# Changing a minibinder against a DUF1264 protein

The target is a DUF1264-domain-containing protein from Eurotiomycetes.

Target sequence: MSDPNPEFKPLHNICEFLHALHIYADSAKQNITRYVEATHYCAHVRKDLRQCLIYDSYEKDARLIGVEYMIPKHVYLTLPDDEKKLWHSHDFEVKSGMLVLPKPEGADPEEWEKAETEAMKEVIGLYGKTWHFWQIDRGDQLPLGYPVLMGSLTEPTQIDLDPALLDRNARFGVDHEKKAENRSSIEHHDVHHHADSWWKEAKK

Starting binder sequence: MVEELRELSREILEKMSAFKESDESSDSEAKEAIRKAAERLLEKAYDYVKNDAADSGADFPDVLDLLQLLFLIEFMLKEIIS

In silico complex, binder last:
């Protein structure tokens, strides 16, 4: 009789692979854009809730650096005001071409691009809450300290995307400027005024 | 089984792409043939993912790849039918 072969059924609910930049909310309060690359593996656990494991790469030895939950605006609007201030928008990430769904092997590039653009019509209206546990940009050898709140970029003046995305674009064979052109027909999301609160604090 | 479904998914995607570029792209009989093939594959593959993949020990990267291909098949099917 062989040993039991353990299984982890939640892993098979992961249906999306995304890449974006995450910024540190506390640094953003000081008008400082401190960021890391975030590789997301997401499951749609309900029609109104996505959950993501966040890694520092897609390699076998990648570090698990955080988690994210995403909800649509009608769910976001039900939250207390103080909770609303913990969540970030996706409007700039989508419109700028920074947020991507890397193409799977064997898919036609032109058809994938169209499908990705269609998916972004939903993503642009989602609000995310993200905690990172490992501040990898410090060079830490362990996930030190308390969890830190992460957010999204909301304006082009917060970062120079070209150098920030140069390696990522080469790695996935994408062009964020071309994606921004392809996404120009997607209407901007009317972002709730409590979202992305760290950037609004910086302006005070 | 996951490898077989991934290969079938790539084959149907290739046929859908060729159909979209062909003179037959407005032919209702040709559209119906592609719709039936795609829907049969989608039903079989989603059933496999839901009911069999975890219990059979399928590799996670292969299951994720399959789901991404099925997403693309669904998108292309909507384009062809509309």
């Amino acid at each position: 009789m062989s040993d039991p072969n353990p299984e982890f059924k939640p892993l098979h609910n992961i249906c999306e692979f995304l890449h974006a930049l995450h910024i540190y909310a506390d640094s953003a309060k000081q008008n400082i854009t401190r960021y890391v690359e975030a590789t997301h593996y997401c499951a749609h656990v309900r029609k109104d809730l996505r959950q993501c494991l966040i890694y520092d790469s897609y390699e076998k030895d990648a570090r698990l650096i955080g988690v994210e939950y995403m909800i649509p605006k009608h769910v976001y609007l039900t939250l207390p005001d103080d909770e609303k201030k913990l969540w970030h928008s996706h409007d700039f990430e989508v419109k700028s071409g920074m947020l991507v769904l890397p193409k799977p092997e064997g898919a036609d590039p032109e058809e994938w691009e169209k499908a990705e653009t269609e998916a972004m019509k939903e993503v642009i209206g989602l609000y995310g809450k993200t905690w990172h546990f490992w501040q990898i940009d410090r060079g830490d050898q362990l996930p030190l300290g308390y969890p830190v709140l992460m957010g999204s970029l909301t304006e082009p003046t917060q970062i120079d995307l070209d150098p920030a995305l140069l390696d990522r674009n080469a790695r996935f064979g994408v062009d964020h400027e071309k994606k921004a052109e392809n996404r120009s027909s997607i209407e901007h999301h009317d972002v709730h005024h409590h979202a992305d609160s760290w950037w609004k604090e910086a302006k005070k | 089984m996951v490898e077989e479904l991934r290969e079938l998914s790539r084959e149907i995607l290739e046929k859908m792409s060729a159909f979209k570029e062909s003179d037959e792209s407005s032919d209702s009989e040709a559209k119906e043939a592609i719709r039936k093939a795609a829907e049969r594959l989608l039903e079989k593959a989603y059933d496999y993912v839901k009911n069999d993949a975890a219990d059979s020990g399928a590799d996670f990267p292969d299951v994720l790849d399959l789901l991404q291909l099925l997403f693309l098949i669904e998108f292309m099917l909507k384009e062809i039918i509309s």

All structures and binding outcomes here are computational predictions, not measurements.

## Round 1: A54S, L72M, F75D

Q: What do A54S in the binder's helix 2 and L72M and F75D in helix 3 do?

A: The modelled interaction gets weaker, and the starting design remains the current lead. Originally A54 touches target K9 and H12, L72 meets target A107, E111 and W112, and F75 covers target K114, A115 and E118. The variant cannot be placed reliably; an aspartate near target E118 may be repelled.

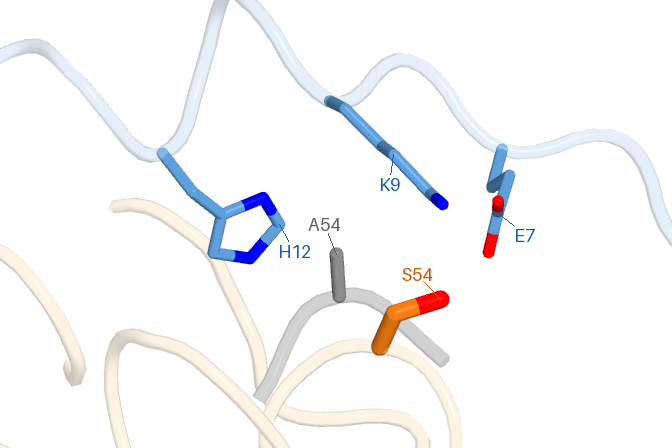
A54S overlaid on the earlier pose, with the old side chain gray, the new one orange and target E7, K9 and H12 blue. Dashes in these pictures mark polar contacts in a single prediction; a bond that most other predictions lack is treated as absent in the text.

## Round 2: L67V, F75M

Q: How do L67V and F75M in helix 3 fare?

A: They perform about like the current lead and are dropped. Valine still reaches target C15, while methionine keeps target A115 and E118 but loses K114. Both positions seem to tolerate another hydrophobic side chain.

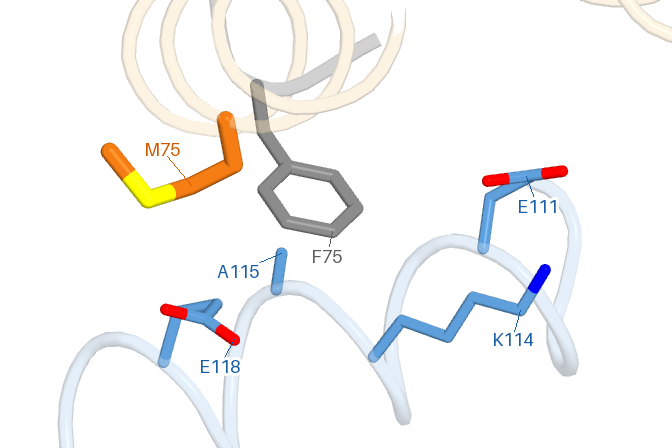
F75M beside target E111, K114, A115 and E118.

## Round 3: L72I, F75H

Q: What about L72I with F75H?

A: The pair underperforms in silico and is discarded. No dependable pose emerges. Isoleucine's branching may fit poorly by target W112, or histidine may be too polar to cover target A115.

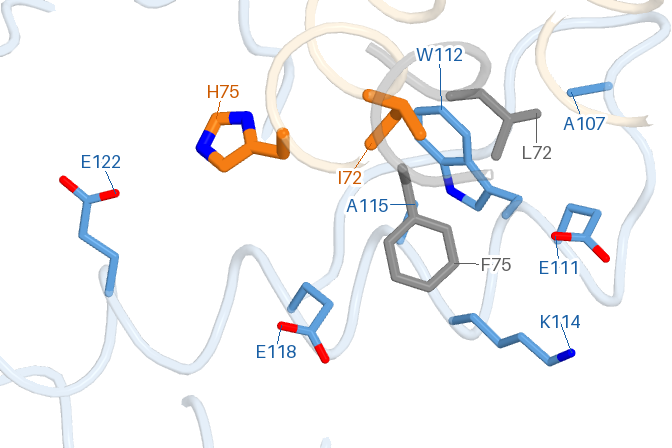
L72I and F75H with target residues including W112, A115 and E118.

## Round 4: F71Y

Q: What follows from F71Y, which adds a hydroxyl in helix 3?

A: The design is predicted to bind far more tightly and becomes the current lead. The ring still rests on target W112 and A115, and tyrosine adds hydrogen bonds to the backbone of target A115 and A119. These probably anchor the helix without sacrificing aromatic packing.

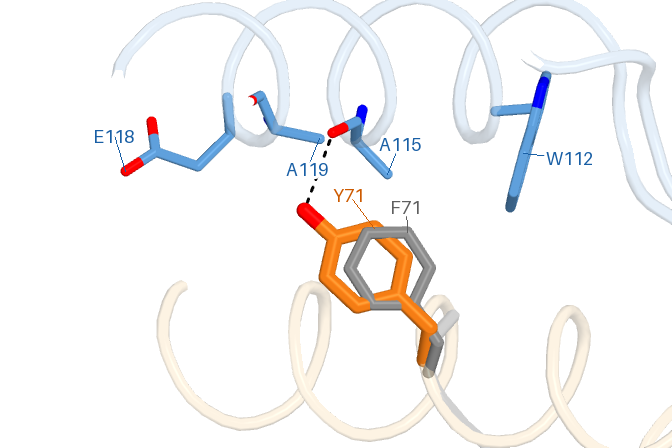
F71Y among target W112, A115, E118 and A119.

## Round 5: D65N

Q: What happens with D65N in helix 3?

A: The modelled interaction gets stronger, so N65 stays. Asparagine keeps the hydrogen bond to target E105's backbone but gives up packing against target P104. A neutral amide plausibly suits this acidic neighbor better than a negative charge does.

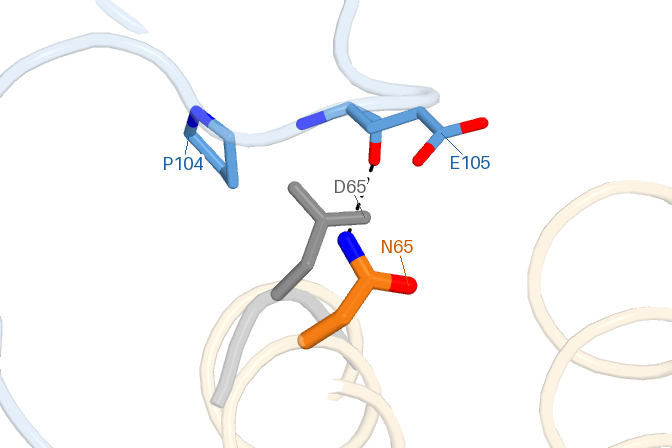
D65N next to target P104 and E105.

## Round 6: F60L

Q: How does F60L, early in helix 3, compare?

A: It comes out roughly level and is not kept. Phenylalanine lies against target L11, I14 and Y41, whereas leucine meets F8, L11 and H12, apparently an even trade.

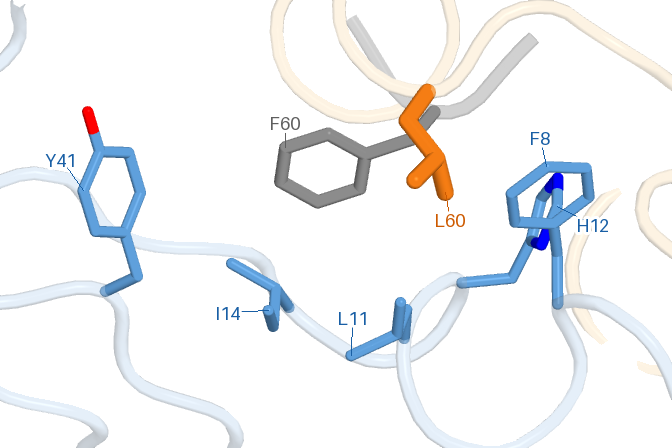
F60L with target F8, L11, H12, I14 and Y41.

## Round 7: E79L

Q: What does E79L do near the end of helix 3?

A: The prediction hardly moves, and E79 stays. Leucine removes a negative charge near target E111 but finds no lasting contact. Binder K20 also loses its salt bridge to that glutamate, perhaps offsetting any benefit.

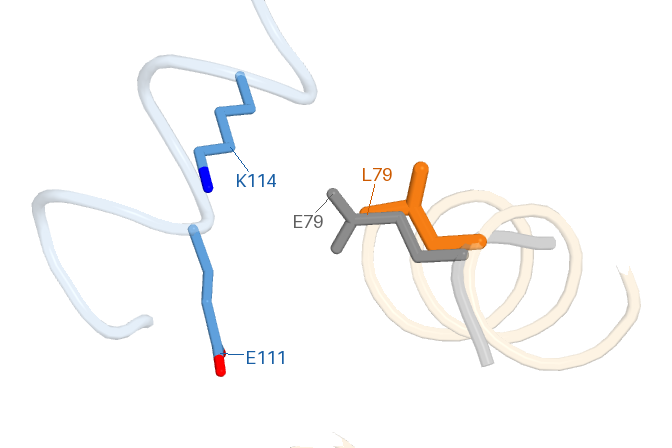
E79L near target E111 and K114.

## Round 8: S17K, F60I

Q: What comes of combining S17K in helix 1 with F60I?

A: The variant outperforms the current lead in silico and replaces it. Where serine had no stable partner, lysine forms a salt bridge with target D108. Isoleucine shifts to target F8, L11 and H12, as leucine did to little effect. That hints at the lysine, though neither change is tested alone.

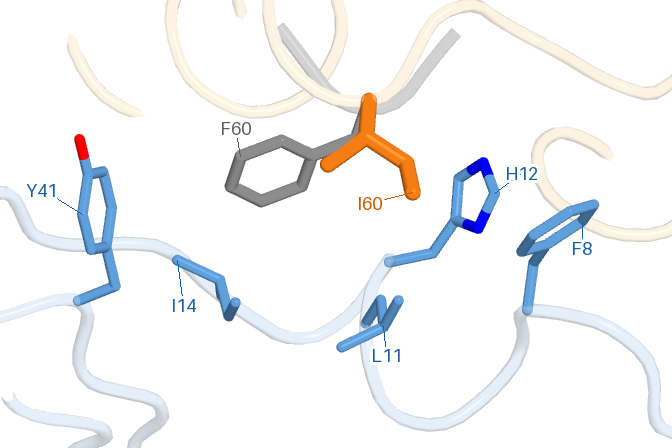
F60I with target F8, L11, H12, I14 and Y41.

## Round 9: K20H, L72K

Q: How about K20H in helix 1 together with L72K?

A: The result is far inferior by the score and is dropped. Its placement is uncertain, but the changes remove the lysine that pairs with target E111 and put a charge where leucine packed against target W112. Either could be costly.

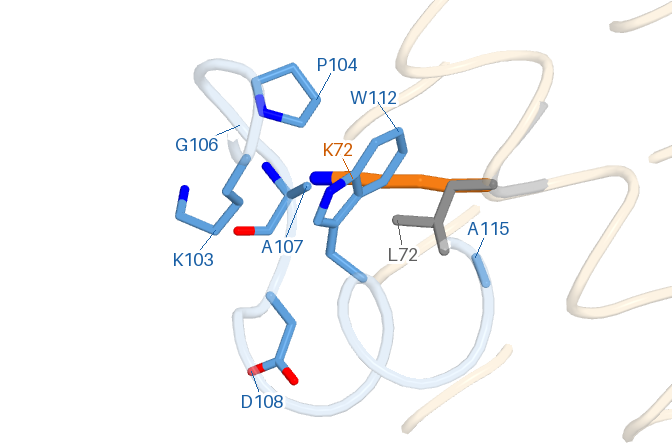
L72K overlaid on the earlier pose, near target P104, A107, D108 and W112.

## Round 10: L64I

Q: What does the isomer swap L64I do in helix 3?

A: The design is predicted to bind far more weakly, so L64 stays. Leucine spans target I14, C15, E16 and Y41, while isoleucine reaches only I14. Branching closer to the backbone seems to fit this surface poorly.

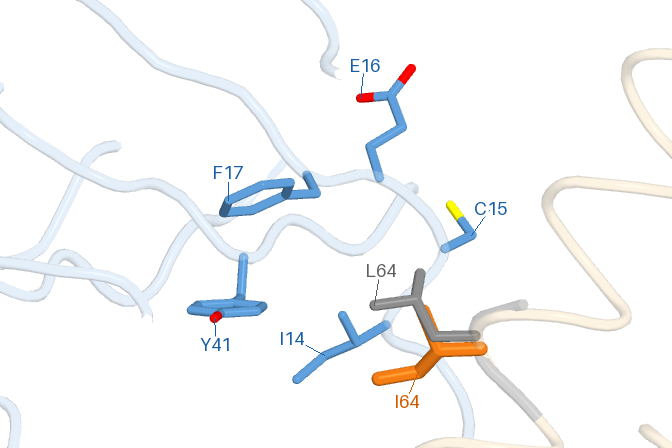
L64I facing target I14, C15, E16, F17 and Y41.

## Round 11: L64V

Q: And the smaller L64V?

A: It underperforms in silico and is set aside. Valine, branched like isoleucine, also retains only target I14, suggesting that shape matters beyond hydrophobicity. The contacts do not explain its milder penalty.

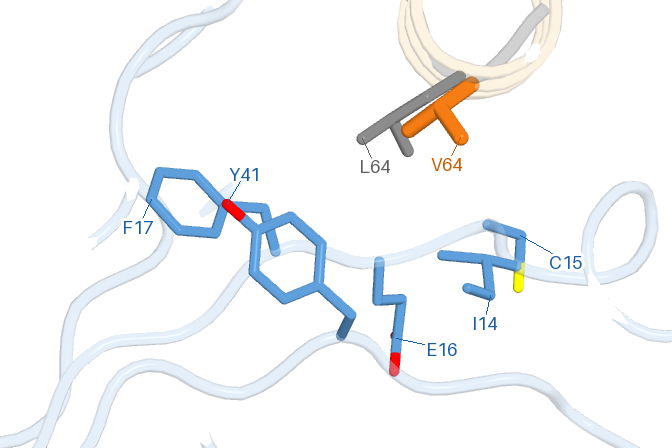
L64V facing target I14, C15, E16, F17 and Y41.

## Round 12: R6L, L67H

Q: What is the effect of R6L in helix 1 plus L67H?

A: The pair is superior by the score and carries forward. Position 6 loses its salt bridge to target E105, histidine touches target C15 as leucine did, and binder Y71 slips off target W112. These contacts leave the gain unexplained.

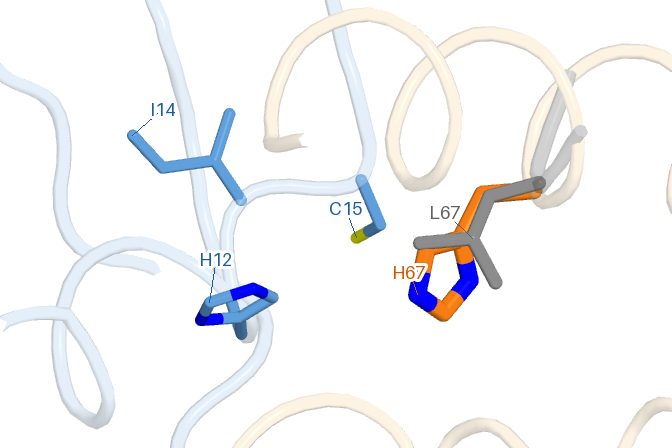
L67H beside target H12, I14 and C15.

## Round 13: L64I, N65Q, M76Q

Q: How do L64I, N65Q and M76Q fare together in helix 3?

A: The modelled interaction gets much weaker, and none is kept. I64 again holds only target I14, the longer Q65 loses the hydrogen bond to target E105, and Q76 meets target E111 as methionine did. Given round 10, L64I could account for much of the loss.

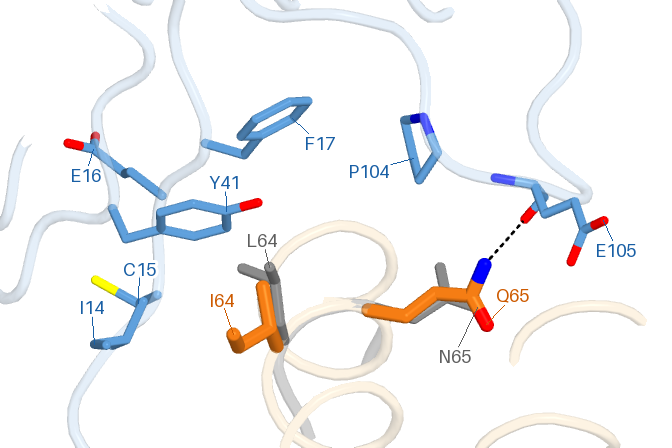
L64I and N65Q with target residues including I14, Y41, P104 and E105.

## Round 14: A54M, L72F

Q: What do the bulkier A54M and L72F bring?

A: Binding is predicted to be weaker, so the current lead stands. Methionine keeps alanine's partners, target K9 and H12, and phenylalanine adds target A115. However, binder L69 loses target A107 and binder Y71 loses packing on target A119, so the bulk may displace neighbors.

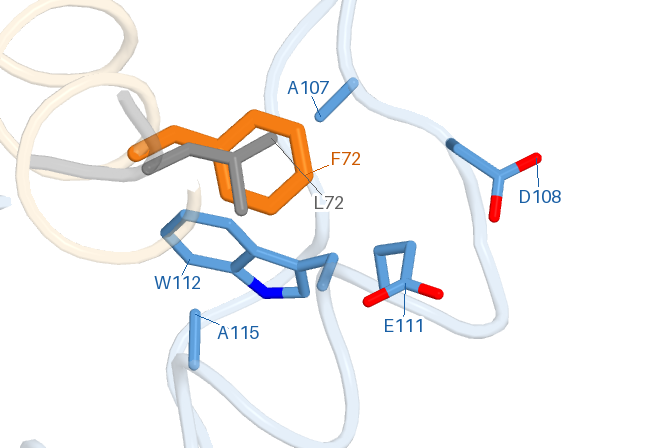
L72F among target A107, D108, E111, W112 and A115.

## Round 15: A54I, Y71L

Q: What happens with A54I and Y71L?

A: The variant underperforms by a wide margin in silico and is discarded. I54 still touches target K9 and H12, though binder D55 loses its salt bridge to that lysine. L71 contacts only target W112 and lacks the hydroxyl to bond with target A115 and A119, a likely but unisolated cause.

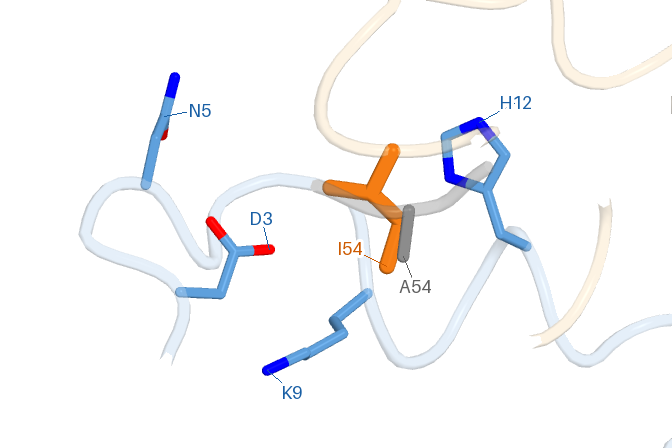
A54I near target D3, N5, K9 and H12.

## Round 16: G57H, Q68V, L69S

Q: What about G57H in the loop before helix 3, with Q68V and L69S in that helix?

A: Predicted binding is much weaker, and the changes are dropped. Like glycine, H57 only grazes the target. V68 keeps target P104 and adds W112, but serine gives up leucine's packing on target G106 and A107. Binder N65 also loses its hydrogen bond, suggesting a looser hold on this target loop.

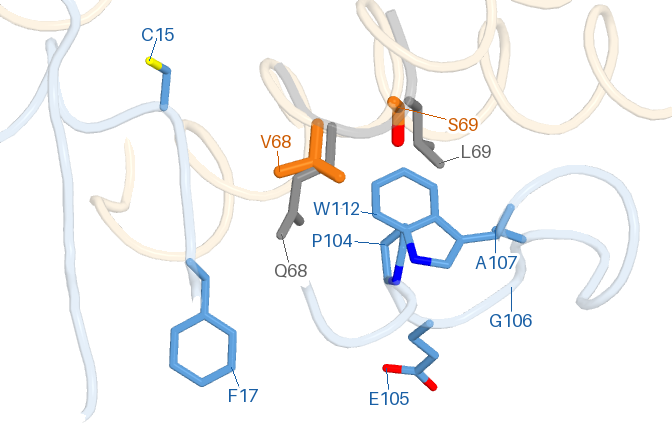
Q68V and L69S with target residues including P104, G106, A107 and W112.

## Round 17: G57Q, N65H, H67F

Q: How do G57Q, N65H and H67F compare with the current lead?

A: They are inferior by the score and are not adopted. Each gains packing, on target N5, E105 and I14 respectively. Yet binder R10 and L69 lose target G106, and L69 also loses A107, which may outweigh those additions.

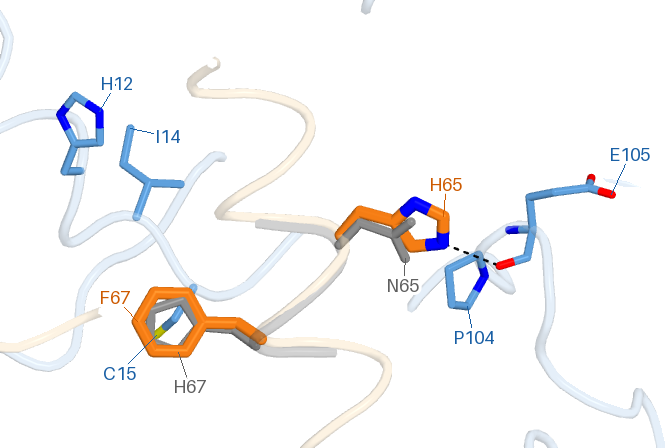
H67F and N65H with target H12, I14, C15, P104 and E105.

## Round 18: V49I, D55S, P61G

Q: What results from V49I and D55S in helix 2, with P61G in helix 3?

A: The modelled interaction gets stronger, and all are kept. I49 brushes target H12, while S55 trades the salt bridge with target K9 for a glancing contact with E7. Position 61 has no lasting contact before or after. Binder H67 gains a hydrogen bond to target H12's backbone, but it also does so in rounds 14 and 16, so the contacts do not settle the cause.

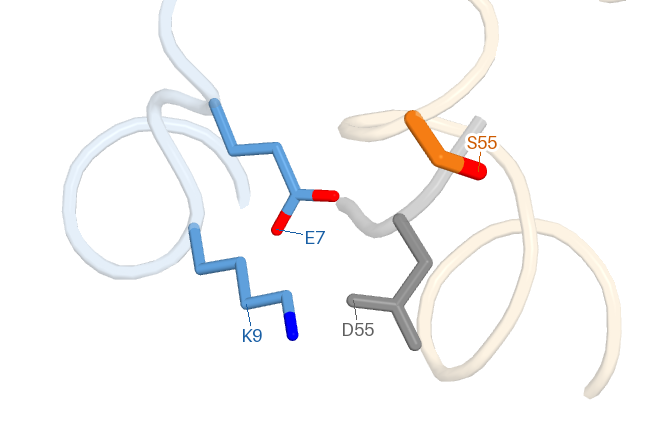
D55S near target E7 and K9.

## What this target wants from a binder

The best design comes from round 18 and is predicted to bind far more tightly than the start. It carries R6L, S17K, V49I, D55S, F60I, P61G, D65N, L67H and F71Y.

Final sequence: MVEELLELSREILEKMKAFKESDESSDSEAKEAIRKAAERLLEKAYDYIKNDAASSGADIGDVLNLHQLLYLIEFMLKEIIS

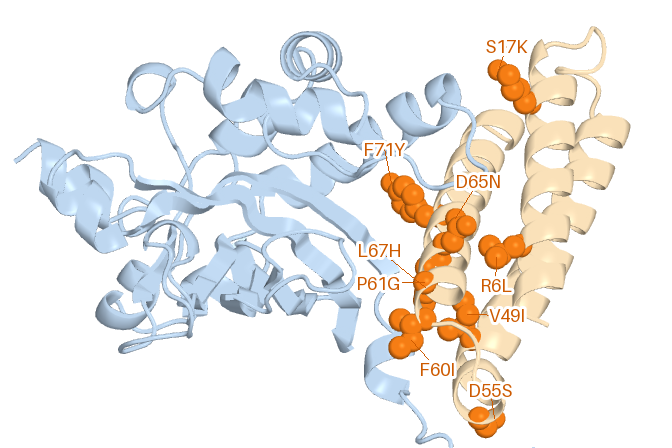
The final complex, with the target pale blue, the binder pale orange and side chains that differ from the start as orange spheres.

Binder helix 3 carries most of the interface. The predictions most clearly favor tyrosine at 71 for bonding to the backbone of target A115 and A119, leucine at 64 against target I14, C15, E16 and Y41, and neutral asparagine at 65 beside target E105.

With less certainty, since the changes came in groups, they favor leucines at 69 and 72 along target G106, A107 and W112, a hydrophobic residue at 75, histidine at 67 and a small alanine at 54. The same caution applies to helix 1 lysines 17 and 20, which face the acidic target residues D108, E110 and E111.

The predictions disfavor isoleucine or valine at 64, and designs with lysine or phenylalanine at 72 or polar residues at 69 or 75. Extra packing does not appear to pay when it loosens the hold on the target loop from P104 to A107.